Nanobody mutations against ferrous iron transport protein A

The target is ferrous iron transport protein A, a small bacterial protein involved in iron uptake. The site combines a stretch of strand surface with neighboring loops and both ends of the chain.

Target sequence: MDRISIIDLKKGEQAVIVSHHGGRVFERRMSSLGLRPNAVIKKISSQLFRGPVTVQVGNSQVALGHGMARRIYVERIGNE

Starting nanobody sequence: QVQLVETGGGLVQPGGSLKLSCAASGSTFRFINMGWYRQAPGKQRELVATMLPSGNIISEDSVKGRFTISRDNAKNTVYLQMNSLKPEDTAVYYCNALLRIRGVQEYWGQGTQVTVSS

Backbone model:
């Protein structure tokens, strides 16, 4: 599958958000943080054992709980 | 510097078709995504369709089946074929590109007006 969740992205990888799998409130919340379709993100950190995931989007860093991060799907664009 | 130039906008009757083109010019660069956003008066700019390097397309649900995005990499050009146009498609359409120069950078065209008038 070309599409993976943010959980499966490796630390330091960049990706483009493809879709959200959640309700209307979730989609509005993610969009207000800049995590909308076609946004570029970079995975900054993740914690072991279902800890939070931090991503860079634009000039901001956003910490997402594991449950939220797994509902955001991306396509890798590689590092350079 | 990179420039994005849109063409193909205009006035069309409902049910009609238009094809937008966006050509990228300037320095040598590698595209990640090229696509289209639109902004109607009094509304926020919204994604219409964009194509990733994989060929995967991200598009708004309301345009699926009516709008087709295509890309000519040799010409650094993206097209938006818009069929079955409706008055709610009236907006300024902006070309958008994500380029890898030093990191990922986002570029916008100046916009082209599409008006669907009954």
């Amino acid at each position: 599958m070309d599409r993976i969740s943010i959980i499966d992205l490796k630390k330091g990888e960049q990706a483009v958000i493809v879709s959200h799998h959640g309700g209307r409130v979730f989609e509005r919340r993610m969009s207000s943080l800049g995590l909308r379709p076609n946004a570029v993100i970079k995975k900054i950190s993740s914690q072991l054992f279902r800890g939070p995931v931090t991503v860079q989007v634009g000039n901001s860093q956003v910490a997402l709980g594991h449950g939220m991060a797994r509902r955001i799907y991306v396509e890798r664009i590689g590092n350079e | 510097q990179v420039q994005l130039v849109e063409t193909g906008g205009g006035l069309v009757q409902p049910g009609g078709s238009l094809k937008l083109s966006c050509a990228a010019s300037g320095s040598t660069f590698r595209f990640i995504n090229m696509g289209w956003y639109r902004q109607a008066p009094g509304k926020q700019r919204e994604l219409v369709a964009t194509m990733l390097p994989s060929g995967n397309i991200i598009s708004e649900d309301s345009v699926k089946g009516r709008f087709t995005i295509s890309r000519d990499n040799a010409k650094n050009t993206v097209y938006l074929q818009m069929n079955s146009l409706k008055p709610e498609d009236t907006a300024v359409y902006y070309c958008n590109a994500l380029l890898r120069i030093r990191g990922v950078q986002e570029y916008w065209g100046q916009g082209t007006q599409v008006t669907v008038s009954s």

Numbering runs sequentially along each chain rather than by an antibody scheme. The target's strands contribute Gln14, Val16, Ile17, Val18, Asn38, Val40 and Glu75 to the site, and its loops contribute Asp2, Arg3, Pro37 and Ile77 through Glu80.

All structures here are models, and all effects on binding are computed from them, not measured. Each trial mutates the parent, meaning the best nanobody so far.

1. Problem: What does leucine in place of Thr50, in CDR2, do? Solution: It is predicted to diminish binding. Thr50 rests against the target's Asn38, but the mutant has no reliably modelled position on the target, so contacts cannot explain the loss. The starting design remains the parent.

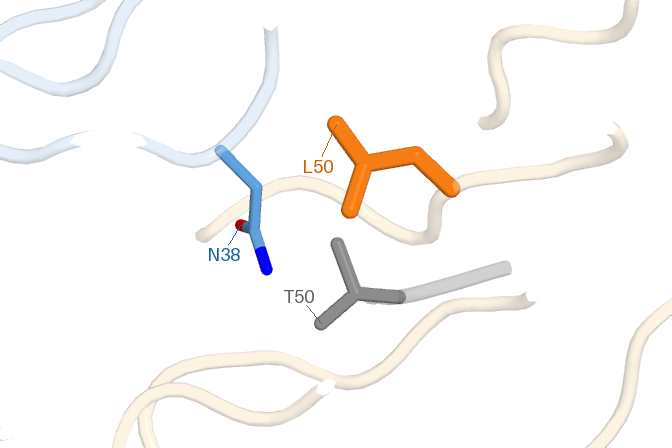
Leucine (new, orange) in place of Thr50 (old, gray), with the target's Asn38 (blue). Dashes in these pictures mark polar contacts in a single prediction; a bond that most other predictions lack is treated as absent in the text.

2. Problem: How does the nanobody fare with glutamine in place of Arg30, glycine in place of Ser54, phenylalanine in place of Asn56 and proline in place of Val104? Solution: It is a poorer predicted binder, and the set is dropped. In the parent, these positions span all three CDRs: Arg30 forms a salt bridge with target Glu80, Ser54 and Asn56 hydrogen-bond to target Glu75, and Val104 lies against target Val40 and Ile77. The mutant's placement is uncertain, and no single mutation can be blamed.

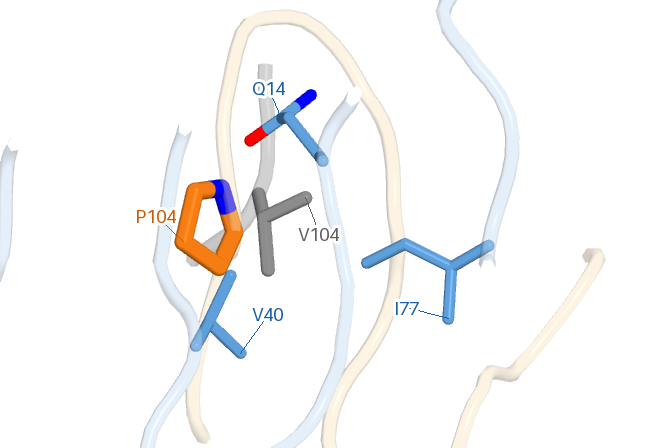
Proline in place of Val104, with target Gln14, Val40 and Ile77.

3. Problem: What follows from tyrosine in place of Arg30, proline in place of Ile32, serine in place of Asn56 and isoleucine in place of Leu98? Solution: The combination is disfavored by the calculation, so the parent stays. Besides the polar contacts of Arg30 and Asn56, it puts at risk the packing of Ile32 (CDR1) against target Ile77 and of Leu98 (CDR3) against target Val40. No dependable complex emerges to show which matters.

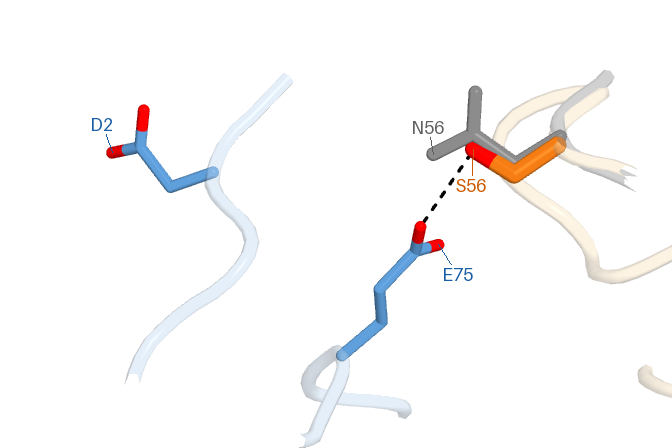
Serine in place of Asn56, with target Asp2 and Glu75.

4. Problem: What is the effect of isoleucine in place of Leu52, in CDR2? Solution: The mutant is predicted to bind worse and is set aside. Leu52 sits against target Val16 and Glu75. Isoleucine is similarly hydrophobic but branches closer to the backbone, which suggests that shape matters here, although its contacts cannot be modelled with confidence.

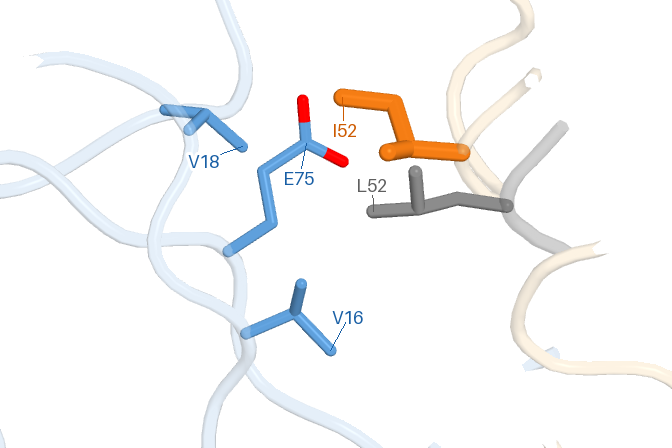
Isoleucine in place of Leu52, with target Val16, Val18 and Glu75.

5. Problem: How does histidine in place of Ser54, in CDR2, compare with the parent? Solution: It is predicted to diminish binding and is not kept. Serine hydrogen-bonds to target Glu75, whereas histidine only grazes target Asp2 and Glu75. A small hydroxyl probably suits this carboxylate better than a bulky ring does.

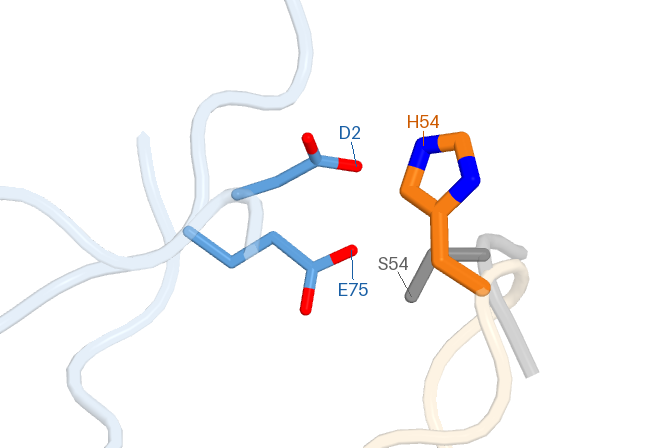
Histidine in place of Ser54, with target Asp2 and Glu75.

6. Problem: What happens with tyrosine in place of Asn56, in CDR2? Solution: The mutation is predicted to boost binding and enters the parent. Asparagine touches and hydrogen-bonds to target Glu75, while tyrosine lies against target Arg3 and Val18. Its broad ring may cover enough surface there to repay the lost hydrogen bond.

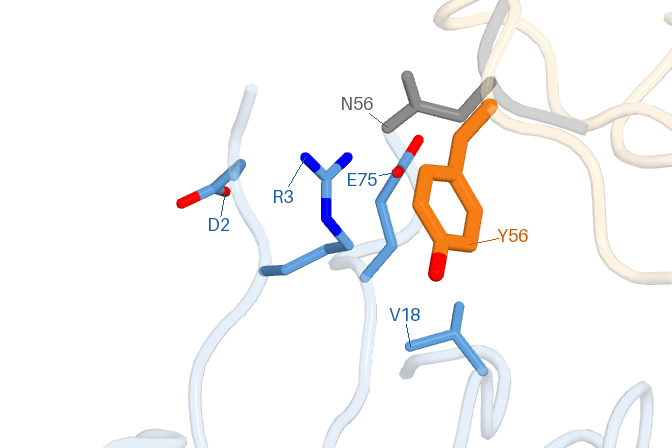
Tyrosine in place of Asn56, with target Asp2, Arg3, Val18 and Glu75.

7. Problem: What does threonine in place of Asn33, in CDR1, do? Solution: The mutant is a far better predicted binder and becomes the parent. Both side chains hydrogen-bond to target Asn38, so the contact changes lie elsewhere. Leu52 gains packing against target Val18 and Leu98 against target Asn38, while Arg30 loses its packing against target Glu80 and Val104 against target Val40. A shorter side chain may let its neighbors settle more closely onto the strands.

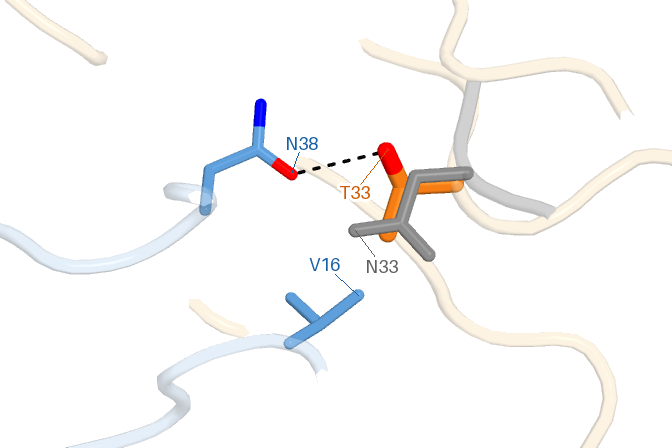
Threonine in place of Asn33, with target Val16 and Asn38.

8. Problem: What comes of serine in place of Ile58, in CDR2? Solution: It is strongly disfavored by the calculation, and Ile58 stays. Isoleucine presses against target Val18, but serine only brushes target Val18 and Pro37, and the binder's framework Leu47 also loses contact with that proline. This nonpolar patch seems to need more hydrocarbon than serine offers.

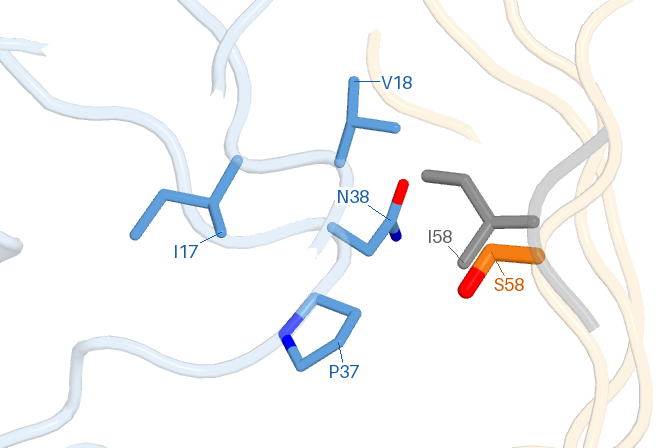
Serine in place of Ile58, with target Ile17, Val18, Pro37 and Asn38.

9. Problem: How does the nanobody fare with histidine in place of Leu52? Solution: It is predicted to bind far worse, leaving the parent unchanged. Leu52 now contacts target Val18 and Glu75. A polar ring may be a poor partner for the valine, but the mutant yields no trustworthy complex to confirm this.

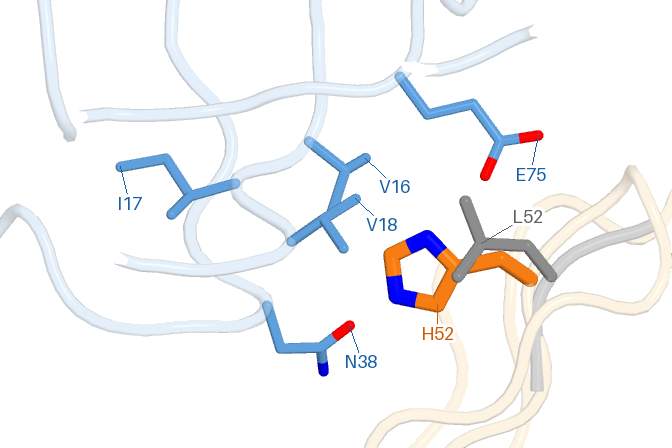
Histidine in place of Leu52, with target Val16, Ile17, Val18, Asn38 and Glu75.

10. Problem: What is the effect of asparagine in place of Leu98, in CDR3? Solution: It is predicted to diminish binding greatly and is discarded. Leucine packs against target Asn38 and Val40; asparagine still touches that valine and hydrogen-bonds to the backbone of target Asn38. However, the nanobody shifts. Ile32 and Thr33 gain contacts, but framework Tyr37 loses its hydrogen bond to target Asn38, and Tyr56 leaves target Val18. Leucine's nonpolar bulk may hold an orientation worth more than the new contacts.

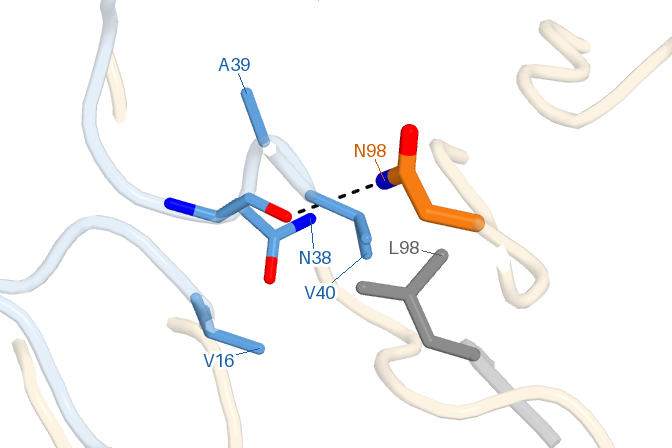
Asparagine in place of Leu98, with target Val16, Asn38, Ala39 and Val40.

11. Problem: What follows from leucine in place of Thr50, phenylalanine in place of Leu52 and arginine in place of Pro53, all in CDR2, together with lysine in place of Arg100 in CDR3? Solution: The set is favored by the calculation, and all four mutations pass into the parent. Leu50, like threonine, lies against target Asn38. Phe52 keeps leucine's contacts with target Val18 and Glu75 and adds target Val16 and Ile17. The backbone of Arg53 hydrogen-bonds to target Glu75, where proline, which lacks a backbone NH, has no lasting contact. Lys100 hydrogen-bonds to the backbone of target Gly78, whereas arginine only skims that residue and target Ile77. Elsewhere, Ile32 and Thr33 reach target Val16 and the Ser54 backbone bonds to target Glu75, while Leu47 leaves target Pro37 and Ile58 leaves target Val18. No one mutation can take the credit, and Leu50, disfavored alone in trial 1, may be either helpful or merely tolerated in this setting.

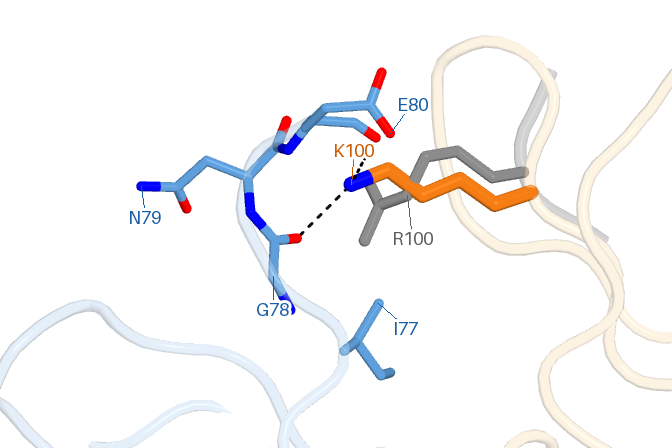
Lysine in place of Arg100, with target Ile77, Gly78, Asn79 and Glu80.

12. Problem: What happens with leucine in place of Glu106, in CDR3? Solution: Predicted binding is about the same, so the parent stands. Either side chain makes only glancing contact with target Asn38, which suggests a peripheral position. Leu98 loses its packing against that asparagine at no evident net cost.

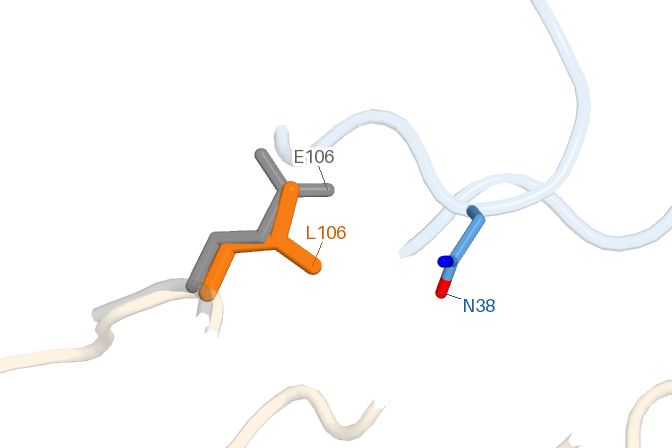
Leucine in place of Glu106, with target Asn38.

13. Problem: How does tyrosine in place of Lys100 compare with the parent? Solution: The calculation has no clear preference, and Lys100 is retained. Lysine's hydrogen bond to the backbone of target Gly78 gives way to one with the backbone of target Asn79, and the ring lies along target Ile77, Asn79 and Glu80. The target's tail may be too mobile to reward extra packing.

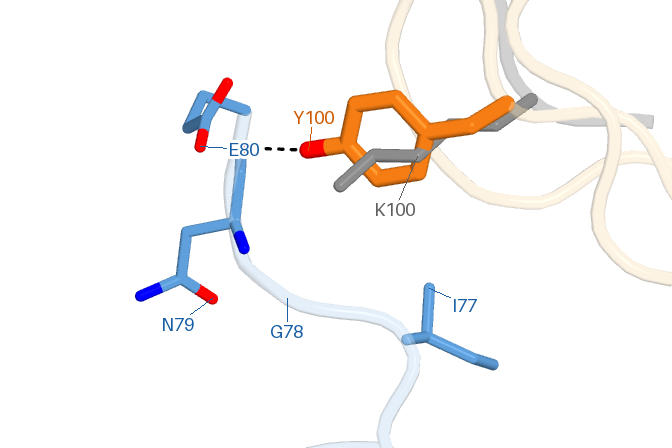
Tyrosine in place of Lys100, with target Ile77, Gly78, Asn79 and Glu80.

14. Problem: What does serine in place of Thr33 do? Solution: The mutant is predicted to bind about equally well, and Thr33 stays. Serine keeps the hydrogen bond to target Asn38 but not the packing against target Val16. Phe52 also loses target Ile17, and Arg53 its backbone bond to target Glu75. Taken with trial 7, this suggests that a short hydroxyl side chain matters more than threonine's methyl group.

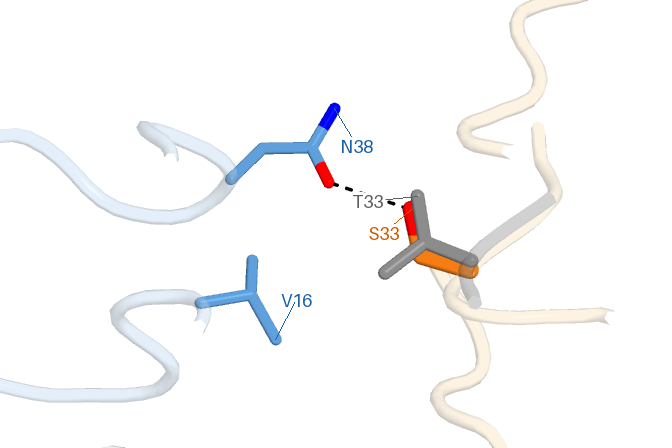
Serine in place of Thr33, with target Val16 and Asn38.

15. Problem: What comes of isoleucine in place of Arg30, in CDR1? Solution: Predicted binding is essentially unchanged, and the parent is kept. Arginine hydrogen-bonds to the backbone of target Glu80, while isoleucine finds no consistent partner. That bond, at the very end of the target chain, probably contributes little.

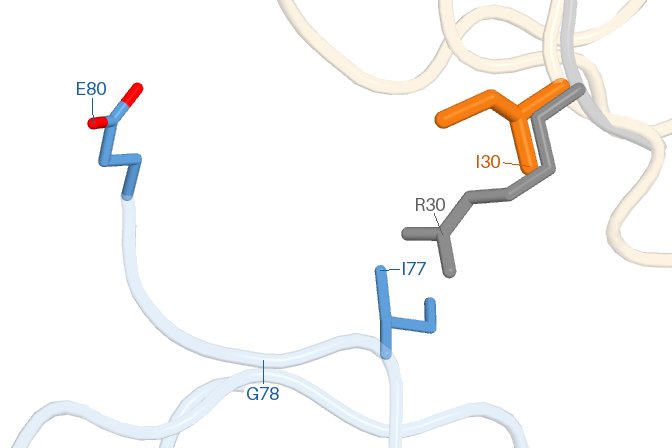
Isoleucine in place of Arg30, with target Ile77, Gly78 and Glu80.

16. Problem: What is the effect of glutamine in place of Tyr56? Solution: The mutant is a comparable predicted binder, and Tyr56 remains. Glutamine trades the ring's packing against target Arg3 and Val18 for a hydrogen bond to target Glu75. Asparagine also bonds there yet trails tyrosine in trial 6, so glutamine's longer reach or the changed surroundings may make the difference.

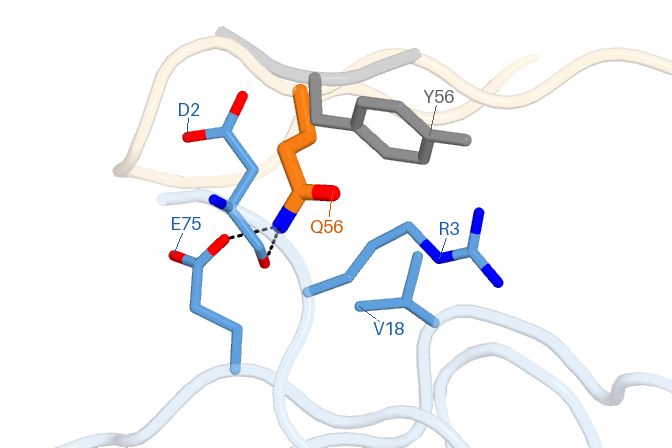
Glutamine in place of Tyr56, with target Asp2, Arg3, Val18 and Glu75.

The best design overall is the parent that emerges from trial 11, carrying the new residues Thr33, Leu50, Phe52, Arg53, Tyr56 and Lys100. It is predicted to bind far better than the starting nanobody, and its interface is modelled with confidence.

Final nanobody sequence: QVQLVETGGGLVQPGGSLKLSCAASGSTFRFITMGWYRQAPGKQRELVALMFRSGYIISEDSVKGRFTISRDNAKNTVYLQMNSLKPEDTAVYYCNALLKIRGVQEYWGQGTQVTVSS

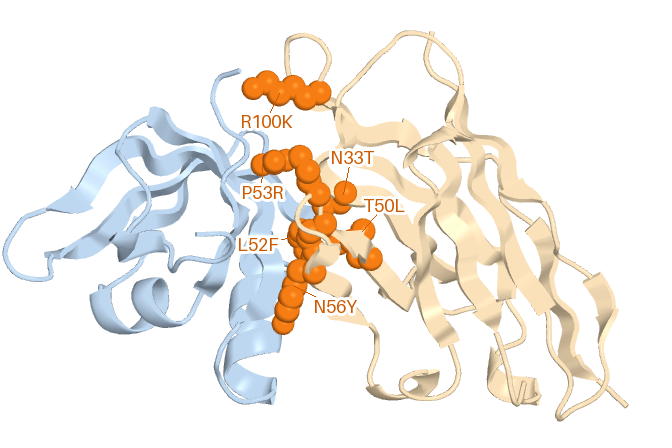
The whole final complex, with the target pale blue, the binder pale orange and the side chains that differ from the start as orange spheres.

The predictions favor a binder that covers the target's nonpolar residues while supplying hydrogen bonds to target Asn38 and Glu75. Around that asparagine, they favor threonine or serine at binder position 33 and leucine at 98, which also covers target Val40, with the binder's Tyr37 and Asn96 adding hydrogen bonds. Over target Val16, Val18 and Pro37, they favor hydrophobic bulk: isoleucine at binder position 58, and leucine or phenylalanine at 52, the latter tried only alongside Leu50, Arg53 and Lys100. Near target Glu75, serine suits binder position 54, and either tyrosine or glutamine serves at 56.

Binder positions 30, 100 and 106 appear more forgiving. The changes the predictions advise against are small polar residues at 58 or 98, histidine or isoleucine at 52, histidine at 54, and leucine at 50 as a lone mutation of the starting design.